The target is a DUF4143 domain-containing protein from Sutterellaceae.

Target sequence: MKRWLTVAERTGLIYLLPPFDGRIGRQLVKSPKIYLIDTGLLAHLLRIDSPQTMAEHPLAEKFFETFVVTEILKSWVHNGRTPDFCFFKESRGMEIALLIRSGGKYFPVAVTTKQHPLPADSKWSLKLARLGVKTGPAAVISTAPGAYAVAPDVVVQNVWSI

Starting minibinder sequence: DDDDDRRILARLLFAIAEFFSDRRDLEDEDDRELLLEIIEQTRNAVTSGATIRRVFRFIRRILGDDDFDEIEREVFRDQ

Co-folded model of the target and the binder:
């Protein structure tokens, strides 16, 4: 485990999400992403109190991604599980906010503020398969009111059910 | 007025995070510790009710003028 996770655990202030580092013949972003763990403070500062308010806020996407990633992280830690997380980002192109590694597979988690993600919002699943990344079932975490399949093995879920 | 200040503070927190991601080497323990110190002190100042000017002056003192000027430009660059 990288020292980044150890530092985050000791302070509880930030989480450093490492990049995917597999060899796939693509130019990938190599620096980690920094997530602010105190999303309660962020929500207070931004006055975000509903899906509608969040959808209209100019910082909504940054906040929503931070919230989803940190809530998943907290869920792992709360259940006594060690996170094995990364993100996928090409230098110019596809980005997937979170890949959960388990059992030799990556479980992709995309994040969007859309209330009705469409099949076009899951095209990254085909690209990952074509790049040879072994994947399991994937999710698109959104503000949709319920869960539904948007593509084979890709499910849209509401952020409040995670 | 107060809503504008809160929005500026949220932008500041995001801009600090982006600055360290873009301009620093987070494999470097000193850079990680600097990031943590700044985030912690900013959070403490915000929750204690410090004014925007106090928060900005405080972070500028820690990061130095050149680095904070870059962060400040990002805070106010957005439309």

All structures and binding effects described here were predicted by computation, and none was measured in a laboratory.

The first mutant, Glu18Pro, was predicted to be strongly deleterious relative to the starting design. In the binder's first helix, Glu18 had formed a salt bridge with target Lys62, whereas the mutant could not be placed on the target with confidence. Proline removes the charge and also lacks the amide hydrogen that a helix needs, so a disrupted backbone was a likely cause. The starting design remained the parent, the best design so far and the basis for the next mutant.

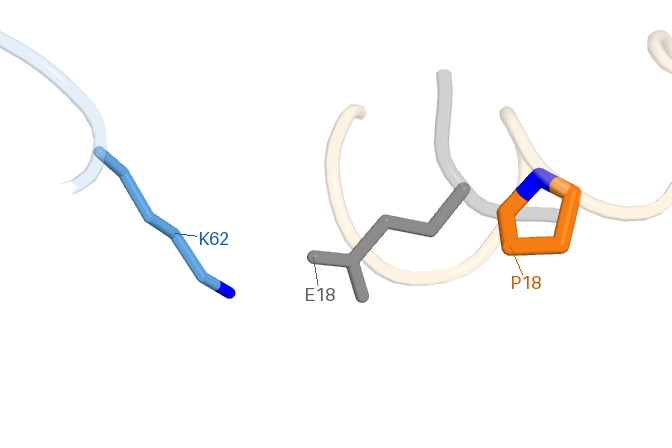
Glu18Pro laid onto the parent's pose near target Lys62, with the old side chain gray, the new one orange and the target blue. Dashes in these pictures mark polar contacts in a single prediction; only those that persist from model to model count as bonds in the text.

Ser21Asn was predicted to destabilize the complex severely and was discarded. Like serine, asparagine hydrogen-bonded to the backbone of target Pro32, and it also reached target Ile34. Elsewhere, however, binder Glu27 lost contact with target Trp4, and binder Leu35 with target Ile14. Accommodating the larger side chain may have shifted the binder at the expense of those contacts.

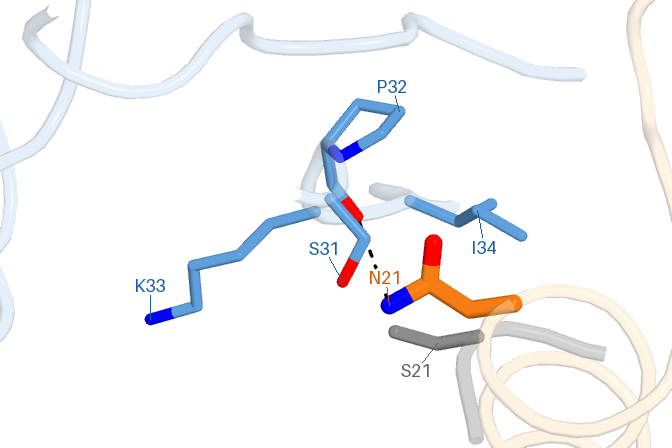
Ser21Asn beside target Ser31, Pro32, Lys33 and Ile34.

The double swap Ser21Ile/Arg32Trp was also predicted to be highly deleterious. It replaced both the serine bonded to target Pro32 and an arginine in the binder's second helix that had rested on target Trp4 and Leu16. No reliable binding pose emerged, so neither swap could be singled out, and the parent was kept.

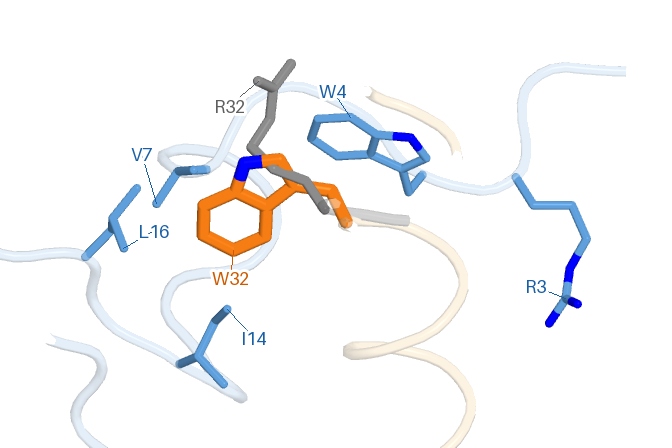
Arg32Trp with target Arg3, Trp4, Val7, Ile14 and Leu16.

For Arg32Leu/Leu35Asp, the prediction was a large destabilization, and the pair was dropped. Leucine at 32 removed a positive charge near target Arg3 but only grazed target Leu5 and Leu16. Binder Leu35 had nestled against target Ile14 and Ile34, while aspartate made no lasting contact. A carboxylate is a poor match for such a hydrophobic patch, which made this swap the likelier cause.

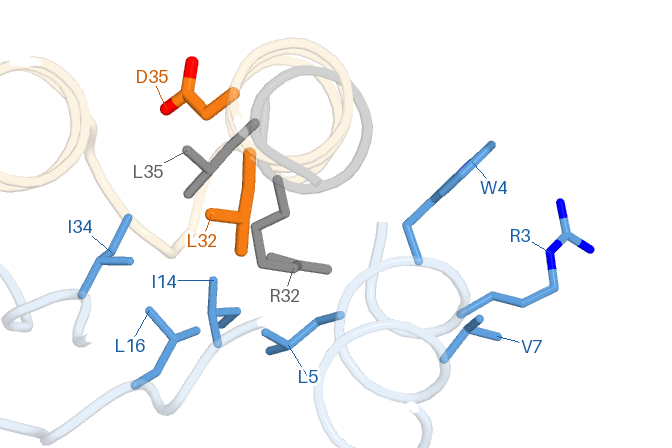
Arg32Leu/Leu35Asp among target residues including Arg3, Leu5, Ile14, Leu16 and Ile34.

Ala17Met was predicted to be beneficial and became the new parent. From the first helix, alanine had reached only target Ile34, while methionine extended to target Leu36 as well. Its long, flexible, nonpolar side chain probably filled space that a methyl group left empty. Contacts on the second helix shifted too, with binder Ile39 giving up target Leu36.

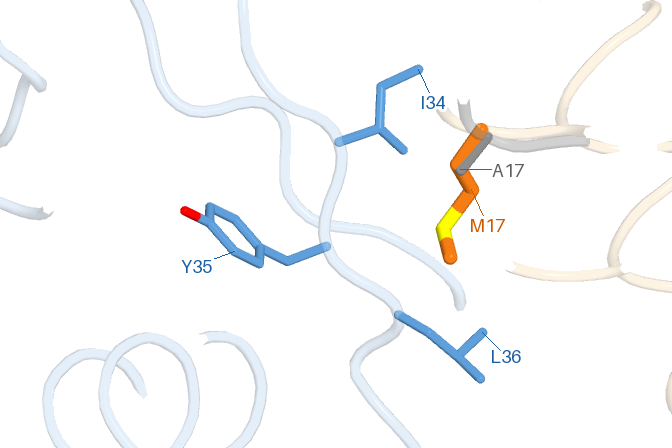
Ala17Met against target Ile34, Tyr35 and Leu36.

On this parent, Ser21Trp was predicted to destabilize the complex and was not retained. Tryptophan kept the hydrogen bond to the backbone of target Pro32 and spread over target Val29, Ser31, Lys33, Phe87 and Lys89. These contacts did not explain the loss, and they illustrated that touching more of the target need not improve a design.

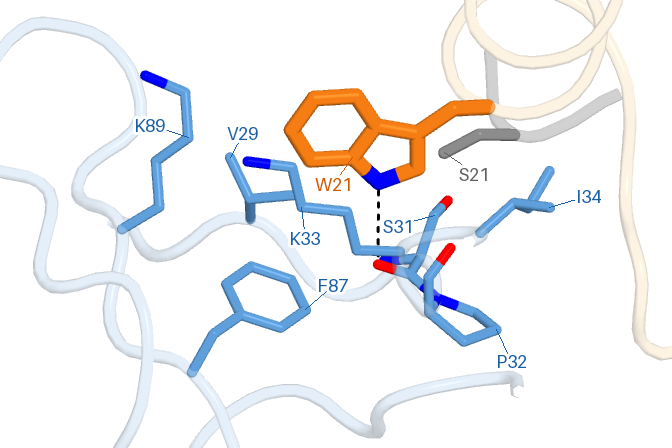
Ser21Trp with target Val29, Ser31 through Ile34, Phe87 and Lys89.

Leu26Met, in the loop between the binder's first two helices, was predicted to be neutral. Methionine preserved leucine's contacts with target Pro32 and Ile34 and added target Leu16, while binder Ile39 slipped away from target Ile14. One nonpolar side chain apparently served about as well as the other, and the parent kept its leucine.

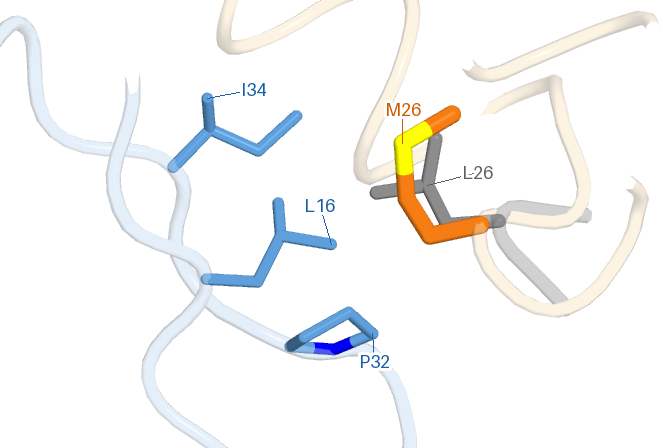
Leu26Met near target Leu16, Pro32 and Ile34.

Together, Leu36Ile/Val46Ile were predicted to stabilize the complex, and both second-helix swaps were carried forward. Binder position 36 kept target Ile14 and exchanged target Leu13 for Thr11, while binder Ile39 picked up Leu13. At 46, valine had only brushed target Leu41 and Leu45, but isoleucine, one carbon larger, settled against Leu45. A closer hydrophobic fit was a plausible explanation, although the credit could not be divided between the swaps.

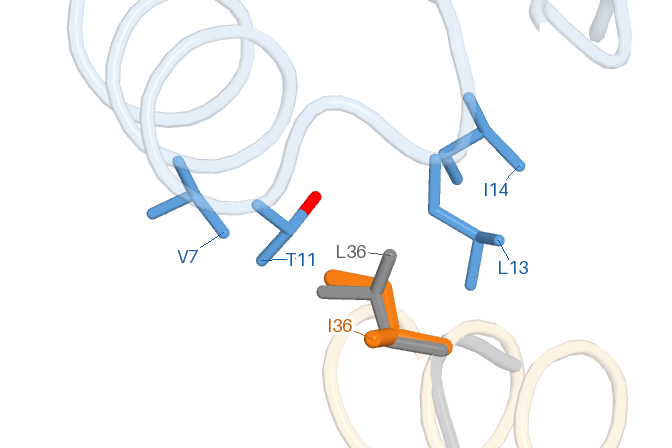
Leu36Ile facing target Val7, Thr11, Leu13 and Ile14.

Leu26His/Ile36Met was predicted to be strongly deleterious and was set aside. In this parent, binder Leu26 touched target Trp4, Pro32 and Ile34, of which histidine retained only Pro32. Methionine at 36 kept target Thr11 and Ile14 and added Leu13. The lost contacts pointed toward the more polar histidine, though a poor fit of methionine could not be excluded.

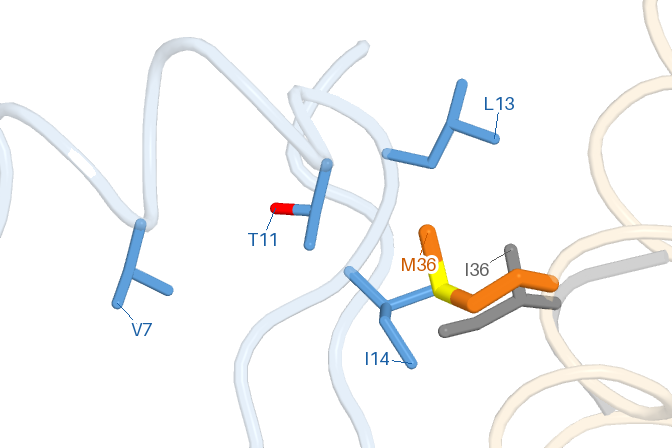
Ile36Met with target Val7, Thr11, Leu13 and Ile14.

The predicted effect of Asp3His/Glu18Gln was neutral, leaving the parent unchanged. Binder Asp3 had formed a salt bridge with target Arg47, which histidine scarcely reached. Binder Glu18 was by now only marginally in contact with target Lys62, and glutamine found no steady partner. Since both negative charges could go at little apparent cost, neither seemed central to the interface.

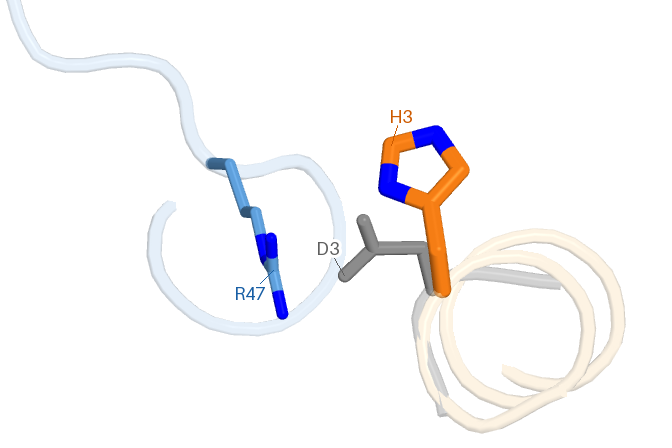
Asp3His next to target Arg47.

A single swap, Phe14Leu, was predicted to destabilize the complex greatly, so phenylalanine stayed. From the first helix, its ring had lain against target Leu42 and Lys62, whereas leucine reached only Lys62. Being hydrophobic was evidently not enough here, and the site probably needed the reach and broad face of the aromatic ring.

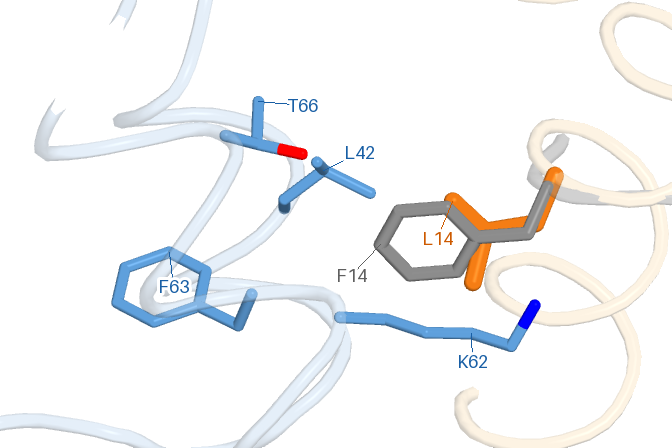
Phe14Leu among target Leu42, Lys62, Phe63 and Thr66.

Asp3Ile/Ile39Leu was predicted to be deleterious and was not adopted. Isoleucine at 3 lost the salt bridge with target Arg47, while leucine at 39 touched target Leu13 just as its predecessor had. Because losing that bridge had been tolerated in Asp3His/Glu18Gln, the altered branching at 39 may have mattered. An exposed hydrophobic residue at 3 was another possibility, and the contacts did not settle the question.

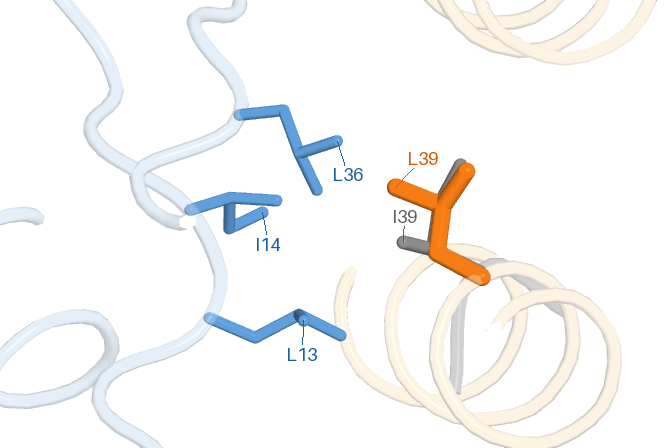
Ile39Leu near target Leu13, Ile14 and Leu36.

With Phe20Tyr/Glu27Met, the complex was predicted to be much less stable, and the parent stood. Either ring at binder position 20 merely skimmed target Ile34. In the loop, Glu27 had leaned on target Trp4, but methionine left it for a faint contact with target Leu16, and binder Ile39 lost target Leu13. The loop swap was the more visible disturbance, although the added hydroxyl at 20 could also have contributed.

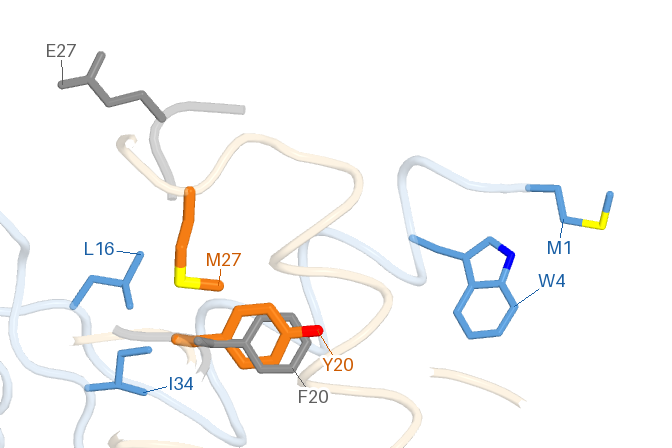
Phe20Tyr/Glu27Met with target Met1, Trp4, Leu16 and Ile34.

Ile46Val/Ala50Leu was predicted to be deleterious, and neither swap was kept. Returning to valine traded a firm contact with target Leu45 for glancing ones with Leu41 and Leu45. At binder loop position 50, neither alanine nor leucine engaged the target consistently. The result fitted a useful role for Ile46, but an effect of Leu50 on the binder itself remained possible.

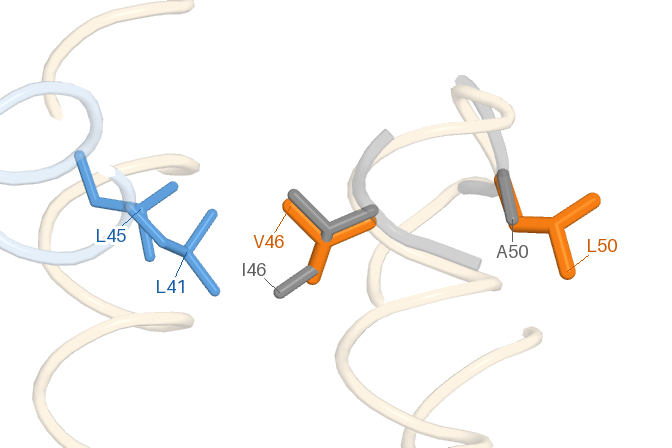
Ile46Val/Ala50Leu with target Leu41 and Leu45.

Leu26Val was predicted to leave the stability of the complex essentially unchanged and was not carried forward. Valine kept target Pro32, lost Trp4 and Ile34, and gained Leu16. Taken with the earlier methionine mutant, this suggested that the loop position could accept nonpolar side chains of several shapes.

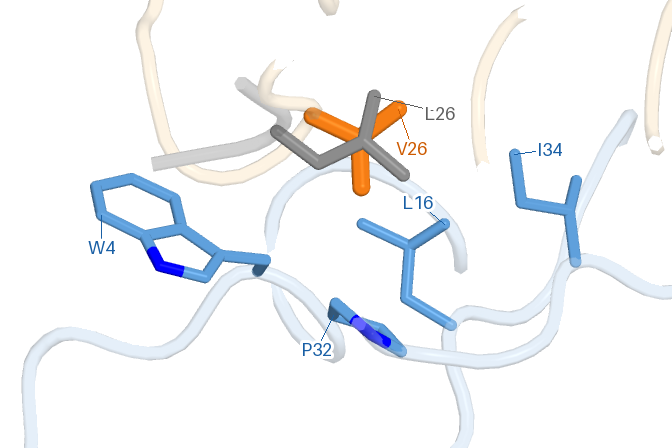
Leu26Val beside target Trp4, Leu16, Pro32 and Ile34.

Arg32Leu/Arg43Thr was predicted to be beneficial, and this mutant became the parent. Binder Arg32 had rested on target Trp4, close to the like charge of target Arg3. Leucine instead met target Val7, and binder Glu27 gained a backbone hydrogen bond to Arg3. Threonine at 43 kept target Leu41 but gave up target Leu13 and a salt bridge with target Asp38. Binder Ile36 and Ile39 also lost some packing.

Relief of charge repulsion may have outweighed these losses, though neither swap was tested alone. The result also strengthened the suspicion that aspartate had been the problem in Arg32Leu/Leu35Asp.

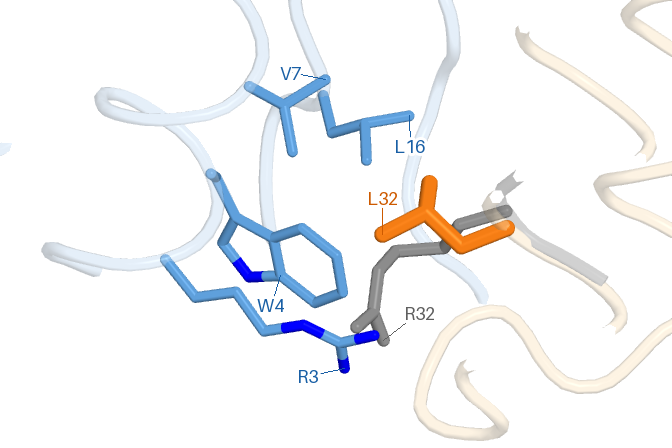
Arg32Leu with target Arg3, Trp4, Val7 and Leu16.

For Glu18Asp/Asp78Arg, the prediction was neutral, and the parent was retained. Aspartate at 18 formed a salt bridge with target Lys62, which glutamate had hardly touched, while binder position 78 had no stable target contact before or after. Salt bridges exposed to water often contribute little, which may be why the new one brought no clear gain.

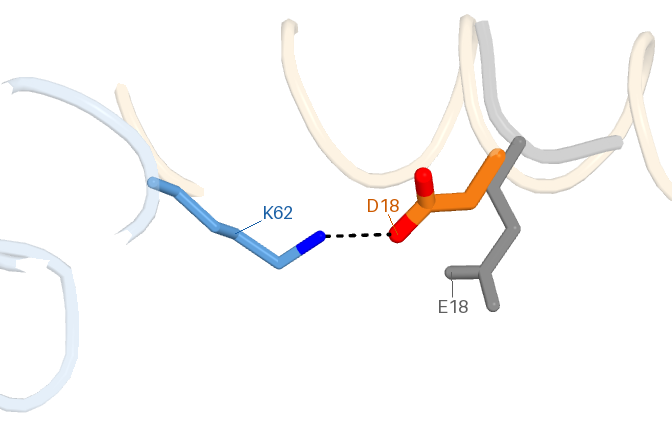
Glu18Asp next to target Lys62.

Asp78Arg alone was likewise predicted to be neutral and was left out. Neither side chain engaged the target from this spot near the binder's C-terminus. The result implied that the preceding pair had combined two nearly neutral swaps, with no large effects cancelling each other.

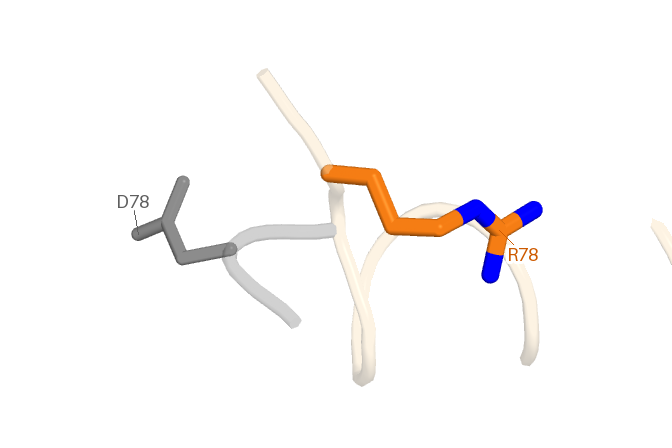
Asp78Arg, with no target residue close enough to be drawn.

The best design overall therefore carried Ala17Met/Arg32Leu/Leu36Ile/Arg43Thr/Val46Ile. It was predicted to form a far more stable complex than the starting design, and its interface was modelled with confidence.

Final sequence: DDDDDRRILARLLFAIMEFFSDRRDLEDEDDLELLIEIIEQTTNAITSGATIRRVFRFIRRILGDDDFDEIEREVFRDQ

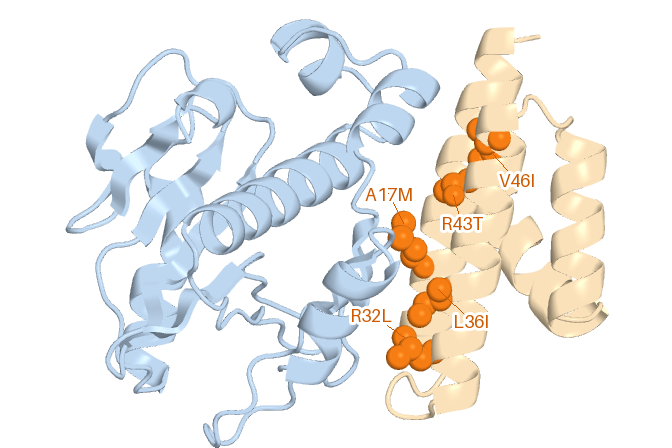
The final complex, with the target pale blue, the binder pale orange and the side chains that differ from the start as orange spheres.

Against this target, the predictions favored well-fitted hydrophobic side chains on two binder helices. On the first, single swaps supported an aromatic ring at 14, against target Leu42 and Lys62, and a long nonpolar residue at 17, against target Ile34, Tyr35 and Leu36. Position 21 did best as a small serine hydrogen-bonded to the target backbone. Binder Leu9 and Ala10 lay against target Leu45 but were never varied.

On the second helix, the evidence came from paired swaps and was less certain. It favored leucine at 32 near target Val7, leucine at 35 against target Ile14 and Ile34, and isoleucines at 36 and 39 along the target's stretch from Val7 to Ile14. Threonine sufficed at 43 against target Leu41. Isoleucine appeared preferable at 46, although its contact with target Leu45 was not evident in the final model. In the connecting loop, position 26 accepted leucine, methionine or valine, while Glu27 ended up against target Trp4 and in a salt bridge with target Arg3.

Charges at binder positions 3, 18 and 78 seemed to matter little. The predictions argued against proline within the first helix, larger residues at 21 and leucine in place of the ring at 14. More tentatively, they disfavored polar or charged side chains at 26 and 35, and a positive charge beside target Arg3.